Engineer: How does a nanobody grip a surface that mixes exposed carboxylates with arginines and nonpolar patches? That is the problem posed by an ASCH domain-containing protein from Microterricola.

The target sequence is: MSFPTVDGLRTMELGHPGSSRTFLNDCVLNGTKRATAGLLSEYVDEGEPWEHVGERMVLVDDDTQPLGTIEITRVEETTFAEVTWEFAAAEGEGYADLAEWRSTHVEFWARSGDTVTDDTPVLCIYFDLISRGGVLHPAG

The starting binder is: EVQLVESGGGLVQAGGSLGLSCSASGLISRFNIMGWYRQAPGKQREFVARISRIRRTKYADTVKGRFTISRDNAKNTVYLQMNSLKPEDTAVYYCSSGKRWSGPYWGQGTLVTVSS

Modelled complex:
């Protein structure tokens, strides 16, 4: 068992399992959440390449049920201090300002044992929902 | 569904050793980073150790040199070897798994008691 994919596509697994994930998934499915952020160190530790523009991924729930297919539209490397309000707003999670985005993400990453500073590299991923329900097969 | 099942907890005297294991089942992509956290009575859950699928490791400063994390990817199992145990190591130890953008899945925990 060596495939970290659903029907050949990488998965999008958001937030904490349970009601938080359900909320974030609903935000993706209703079109208000169009971005997410990861630490570059997470990609290195996972041994996974960055997402790329045009890549499709499967949004899943806690039971690995496919909820929809998203397509990556922008990939931007930045630092924690330089994350923009444009990005924070695109996350669609109702942040009042960048300070709230920053404090929320410091706490989120600390729960995984990661300490972030102003210079910590962050990968900002933008995407669009392209179908709801099961996996949308690639064209060809 | 993702399931994490810890085992190996118990009572041990200070200076002793104990090995914990955590068996994971479910979608393999959720096991990219596995780790151990612990929670003592009246305290917040704290990071102990983690290991990535490619075996990159990180340890809390309080356990460096005494604890060793390892994994068997074929068995989806992570191990925590705890040596030179101290009463301060007494806690419920929780297995975790996660990946980027995701908060961790948690096991039910296994109790480790270190007596003086």
């Amino acid at each position: 068992m060596s495939f970290p994919t659903v029907d050949g596509l990488r998965t999008m697994e958001l937030g904490h399992p349970g009601s938080s994930r359900t909320f974030l998934n609903d935000c993706v499915l209703n079109g208000t959440k169009r971005a997410t952020a990861g630490l570059l160190s997470e990609y290195v530790d996972e041994g996974e390449p960055w997402e790329h523009v045009g890549e499709r991924m499967v949004l899943v729930d806690d039971d690995t049920q496919p909820l929809g297919t998203i397509e990556i539209t922008r990939v931007e490397e930045t630092t924690f201090a330089e994350v923009t309000w444009e990005f924070a707003a695109a996350e669609g999670e109702g942040y009042a300002d960048l300070a709230e985005w920053r404090s929320t993400h410091v706490e989120f990453w600390a729960r995984s044992g990661d300490t972030v500073t102003d210079d910590t590299p962050v990968l900002c991923i933008y995407f669009d929902l392209i179908s709801r329900g099961g996996v949308l097969h690639p064209a060809g | 569904e993702v399931q994490l099942v810890e085992s190996g907890g118990g009572l041990v005297q200070a200076g002793g050793s104990l090995g914990l294991s955590c068996s994971a089942s479910g979608l393999i992509s959720r096991f990219n980073i596995m780790g151990w956290y612990r929670q003592a009575p009246g305290k917040q859950r704290e990071f102990v150790a983690r290991i990535s699928r490619i075996r990159r490791t990180k340890y809390a400063d309080t356990v460096k040199g005494r604890f060793t994390i390892s994994r068997d990817n074929a068995k989806n199992t992570v191990y925590l070897q705890m040596n030179s145990l101290k009463p301060e190591d007494t806690a419920v130890y929780y297995c975790s798994s996660g990946k980027r953008w995701s908060g961790p899945y948690w096991g039910q925990g296994t109790l480790v008691t270190v007596s003086s």

Analyst: The structures and outcomes we discuss are computed predictions, plausible but unconfirmed by measurement. Numbering runs sequentially along each chain, without an antibody scheme.

Engineer: The first trial changes the binder's CDR3: arginine 100 to leucine and tyrosine 105 to asparagine. Is binding stronger or weaker?

Analyst: Weaker, by prediction. Leu100 still rests against target Glu42 and Tyr43, but loses arginine's salt bridges to Glu46 and Glu51. Position 105 loses its hydrogen bond to target Arg21. Either loss could matter, and the starting design remains the incumbent.

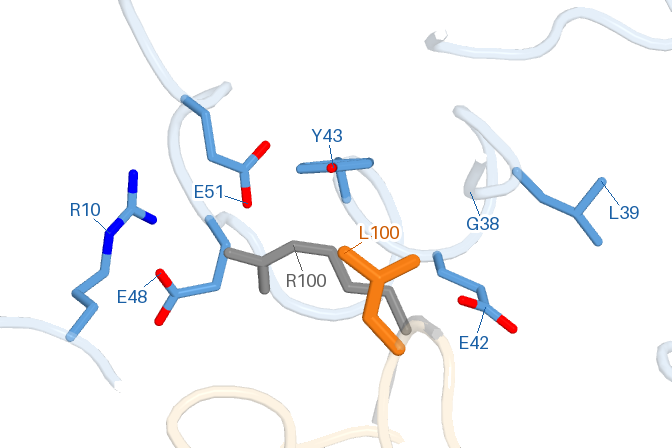
Arginine 100 to leucine, with the old side chain gray, the new one orange, and target residues including Glu42, Tyr43 and Glu51 blue. Only one of the repeated predictions is pictured each time, with dashes for its possible hydrogen bonds; a bond that most other predictions lack is treated as absent in the text.

Engineer: How does glycine 98 to arginine, also in CDR3, look for binding?

Analyst: Promising: predicted binding improves. Glycine has no lasting contact, whereas Arg98 forms salt bridges with target Glu42 and Asp114 and a hydrogen bond with Ser112. A long cationic side chain probably suits this acidic spot. The change is carried forward.

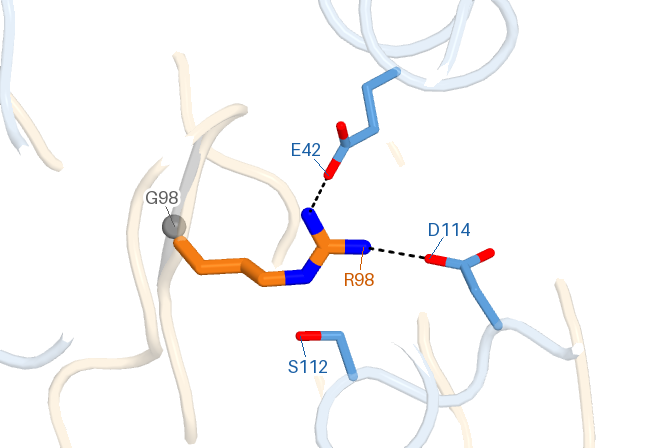
Glycine 98 to arginine, with target Glu42, Ser112 and Asp114.

Engineer: How would arginine 56 to isoleucine in CDR2, with glycine 103 to arginine in CDR3, alter the interaction?

Analyst: They would be expected to weaken it. Position 56 gives up a salt bridge to target Asp45. Arg103 gains packing against target His16 and Phe108, but brings its charge near Arg111. Lost attraction or added repulsion could be responsible, and neither change is kept.

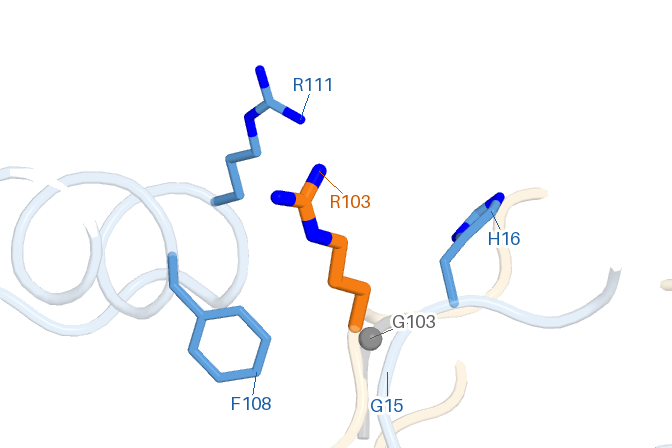
Glycine 103 to arginine, with target Gly15, His16, Phe108 and Arg111.

Engineer: Do leucine 27 to tyrosine and isoleucine 33 to threonine, both in CDR1, reduce affinity?

Analyst: No, predicted affinity seems to increase. Tyr27 lies against target Pro4 and Thr64, where the incumbent's leucine makes no consistent contact. Thr33 only grazes target Asp45, which isoleucine presses against. The benefit could come from new packing or from less nonpolar bulk beside a carboxylate. Both changes join the incumbent.

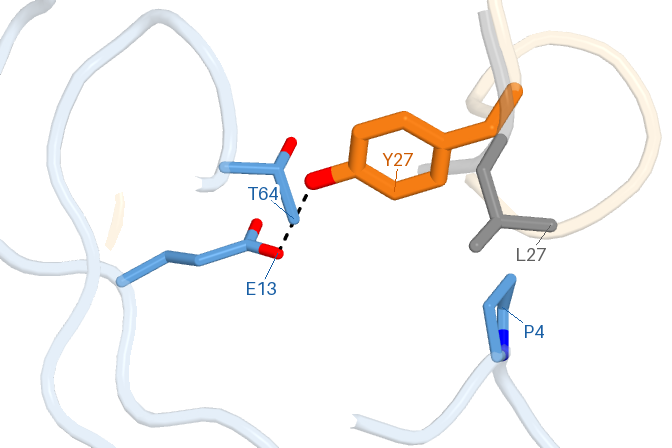
Leucine 27 to tyrosine, with target Pro4, Glu13 and Thr64.

Engineer: How does arginine 98 to leucine, with arginine 100 to methionine, compare with the incumbent in affinity?

Analyst: It falls far short in the predictions. Both CDR3 positions retain some packing, but the salt bridges to target Glu42, Glu46 and Glu51 disappear. Nonpolar contact is apparently a poor substitute for charge pairing here. Both arginines stay.

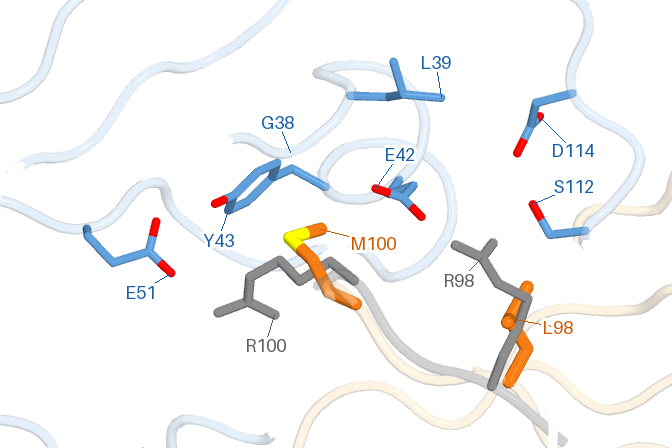
Arginine 98 to leucine and arginine 100 to methionine, with target Glu42, Tyr43, Glu51 and Ser112.

Engineer: Is a variant with phenylalanine 31 to methionine in CDR1, plus glycine 103 to arginine, worse at binding than the incumbent?

Analyst: Yes, it is modelled as worse, so it is dropped. Met31 keeps target Phe3 and trades Pro4 for Ser2. Arg103 again reaches target His16 and Phe108, this time losing the backbone hydrogen bond with Gly15. Both variants carrying Arg103 fare worse, which casts suspicion on it without isolating it.

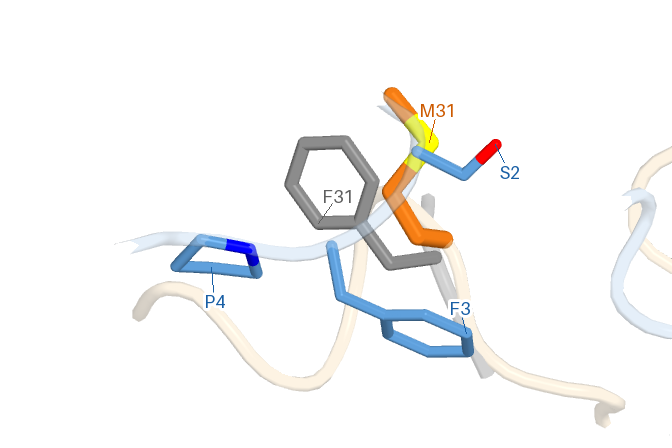
Phenylalanine 31 to methionine, with target Ser2, Phe3 and Pro4.

Engineer: Pick the word for binding with phenylalanine 31 to leucine and tyrosine 105 to arginine: stronger or weaker?

Analyst: Neither; it is predicted to be about equal. Leu31 holds target Pro4 but releases Phe3. Arg105 still touches target Pro17 and swaps a hydrogen bond to Arg21 for one to the Asp62 backbone, while placing like charge near Arg21. Gains and losses may cancel, and the incumbent stands.

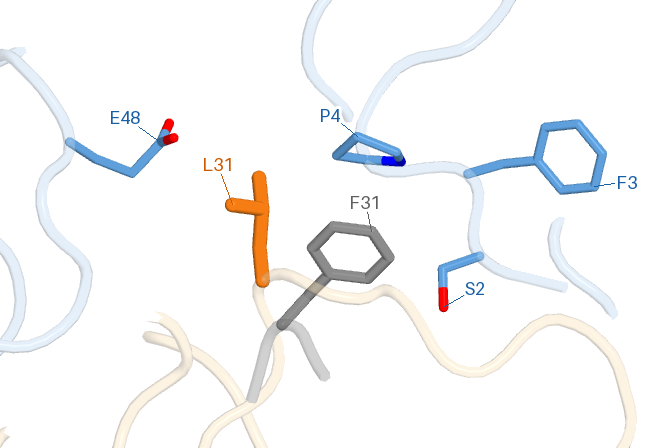
Phenylalanine 31 to leucine, with target Ser2, Phe3, Pro4 and Glu48.

Engineer: How do arginine 56 to asparagine and, in CDR3, tryptophan 101 to phenylalanine look?

Analyst: Unremarkable, with computed binding essentially unchanged. Asn56 replaces the salt bridge to target Asp45 with a hydrogen bond. Phe101 keeps the backbone bond to target Gly15 and contact with Met12, Thr36 and Glu51, exchanging Met57 for Ala37, Gly38 and Ile125. That pocket seems to accept either ring, but neither change is adopted.

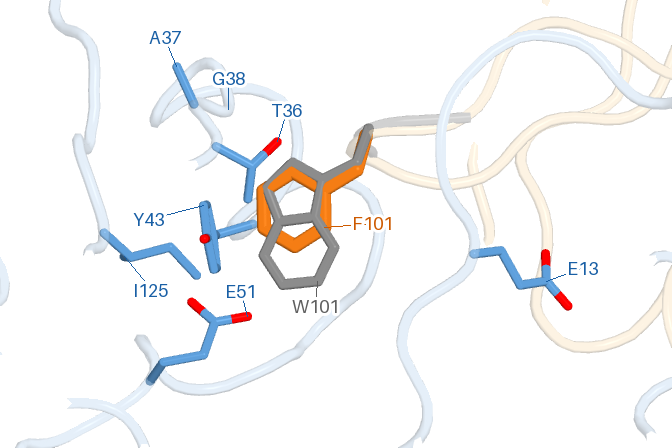
Tryptophan 101 to phenylalanine, with target Thr36, Ala37, Gly38, Glu51 and Ile125.

Engineer: How would threonine 33 to phenylalanine alone affect the interaction?

Analyst: It would weaken it, according to the predictions. Where threonine just brushes target Asp45, the ring lies against Glu42, Asp45 and Glu46. Covering carboxylates with a nonpolar group probably costs them water without supplying a polar partner, so more contact need not help. Thr33 stays.

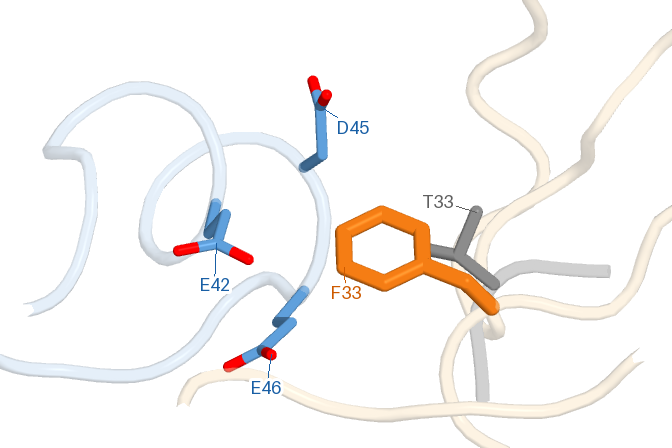
Threonine 33 to phenylalanine, with target Glu42, Asp45 and Glu46.

Engineer: Does isoleucine 54 to tyrosine in CDR2, with arginine 100 to tyrosine, reduce affinity?

Analyst: Yes, predicted affinity seems to drop sharply. Position 54 shifts from target Asp45 to Glu46 and Gly47. Tyr100 packs broadly and hydrogen bonds to target Glu51, but cannot form arginine's salt bridges. The missing charge is a likely cause, though Tyr54 may contribute. Both are discarded.

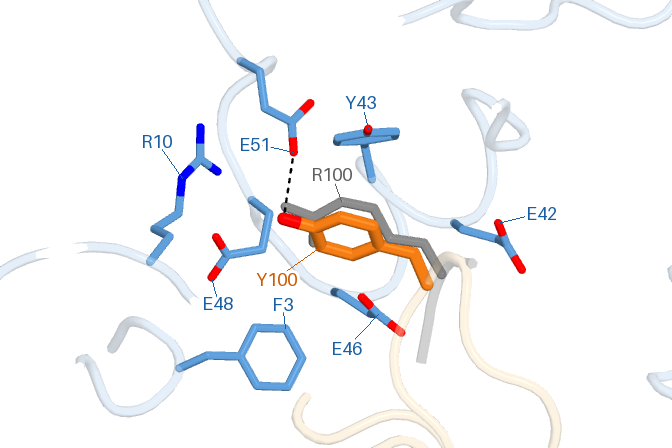
Arginine 100 to tyrosine, with target Phe3, Tyr43, Glu46, Glu48 and Glu51.

Engineer: I would like to know how arginine 98 to serine, with arginine 100 to tyrosine, compares with the incumbent.

Analyst: Its expected affinity falls far below the incumbent's. Ser98 loses the contacts with target Glu42 and Ser112. Tyr100 hydrogen bonds to target Arg10 and Glu51, yet these bonds apparently cannot make up for the salt bridges lost at both positions. The incumbent holds.

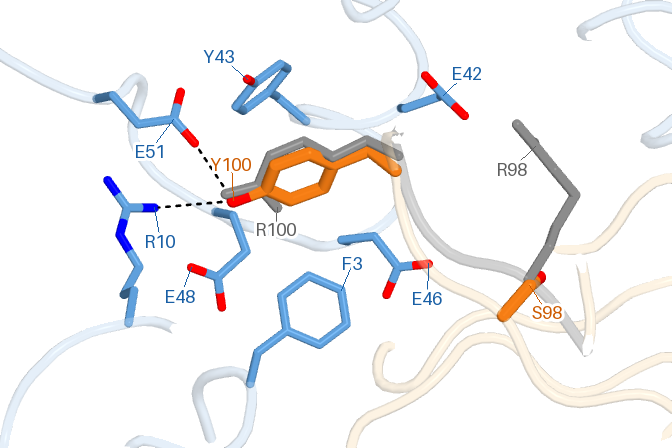
Arginine 98 to serine and arginine 100 to tyrosine, with target Arg10, Glu42, Glu46 and Glu51.

Engineer: Is binding worse with isoleucine 54 to leucine and arginine 100 to asparagine?

Analyst: Yes, it is predicted to be much worse. Leu54 moves from target Asp45 to Glu46, and Asn100 retains only a contact with target Glu42. Binder Phe31 also loses its packing. Asparagine is polar, but probably lacks the charge and reach this glutamate cluster needs. Neither change is kept.

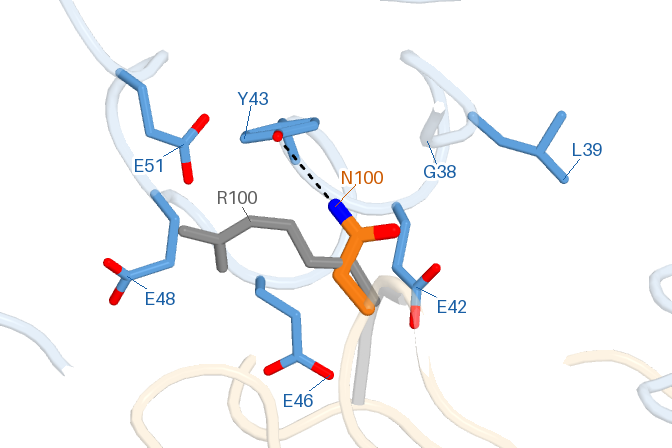
Arginine 100 to asparagine, with target Glu42, Glu46, Glu48 and Glu51.

Engineer: For arginine 50 to glycine in CDR2, is binding stronger or weaker?

Analyst: Weaker, as modelled. Arg50 forms a salt bridge with target Asp114 and a hydrogen bond to the Ser112 backbone, and glycine supplies neither. Since the change comes alone, it suggests that this hold on the target loop matters. Arg50 stays.

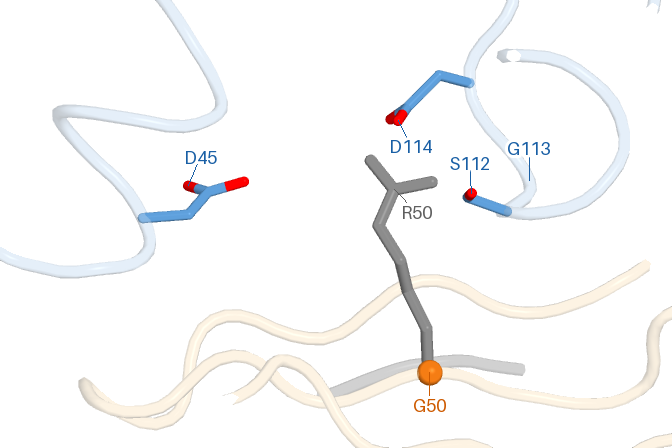
Arginine 50 to glycine, with target Asp45, Ser112, Gly113 and Asp114.

Engineer: How does tyrosine 27 to asparagine look, together with proline 104 to phenylalanine in CDR3?

Analyst: Promising: computed binding improves, making this the incumbent. Pro104 only skims target His16 and Pro17, whereas Phe104 settles against target His16 and Ser112, and its backbone hydrogen bonds to His16. Unlike proline, phenylalanine has a backbone NH to offer. Asn27 gives up tyrosine's packing for faint contact with target Asp62, Asp63 and Thr64. The contacts point toward Phe104, but the two changes cannot be separated.

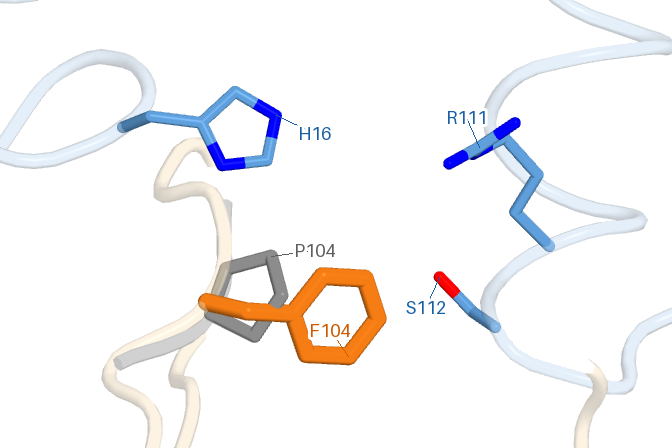
Proline 104 to phenylalanine, with target His16, Arg111 and Ser112.

Engineer: Does arginine 100 to methionine, by itself, reduce affinity?

Analyst: Yes, predicted affinity seems to fall steeply. Met100 keeps contact with target Glu42 and Tyr43, but loses the salt bridges to Glu46, Glu48 and Glu51 and the backbone hydrogen bond to Glu46. This isolates Arg100, which stays. Its attraction to the glutamates apparently outweighs any repulsion from nearby target Arg10.

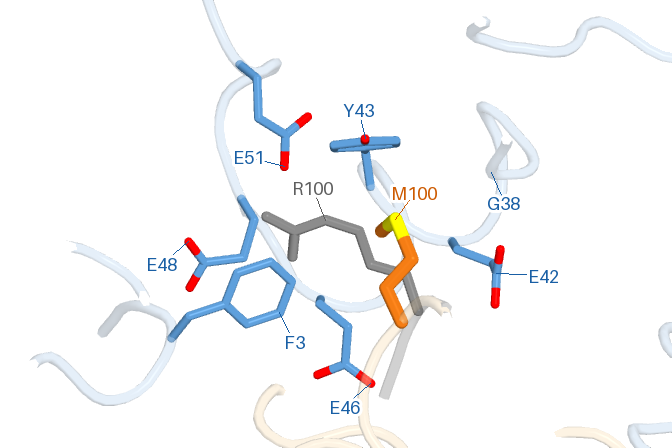
Arginine 100 to methionine, with target Glu42, Tyr43, Glu46, Glu48 and Glu51.

Engineer: Which design is best overall?

Analyst: The one combining leucine 27 to asparagine, isoleucine 33 to threonine, glycine 98 to arginine and proline 104 to phenylalanine. It is predicted to bind far better than the start, with a confidently modelled interface.

Its sequence is: EVQLVESGGGLVQAGGSLGLSCSASGNISRFNTMGWYRQAPGKQREFVARISRIRRTKYADTVKGRFTISRDNAKNTVYLQMNSLKPEDTAVYYCSSRKRWSGFYWGQGTLVTVSS

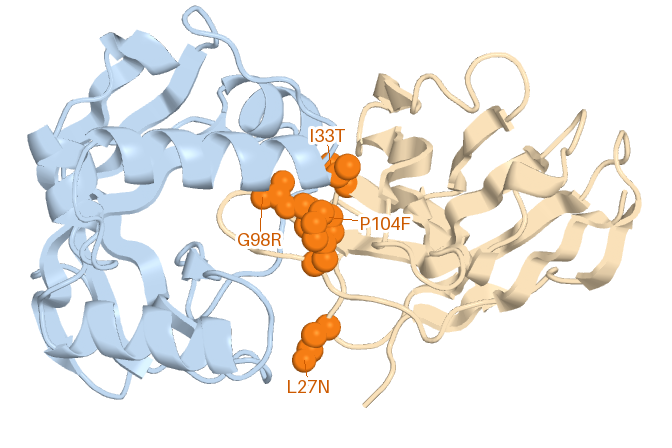
The whole final complex, with the target pale blue, the binder pale orange, and side chains that differ from the start as orange spheres.

Engineer: What does this target want from a binder?

Analyst: The predictions favor arginines that reach its carboxylates: above all binder Arg100 among target Glu46, Glu48 and Glu51, supported by binder Arg98 at target Glu42 and binder Arg50 at target Asp114. Around these, they favor an aromatic ring at binder position 101, backbone hydrogen bonds to target Gly15 and His16, and probably phenylalanine at binder position 104. A small polar residue seems to suit binder position 33 and, less certainly, a hydrogen bond donor suits 56, while 27 shows no clear preference.

They disfavor neutral replacements for binder Arg100, however well packed, removal of the Arg50 side chain, and nonpolar bulk at position 33. Arginine at binder position 103, near target Arg111, also looks best avoided: added positive charge appears to help where an acidic partner is within reach.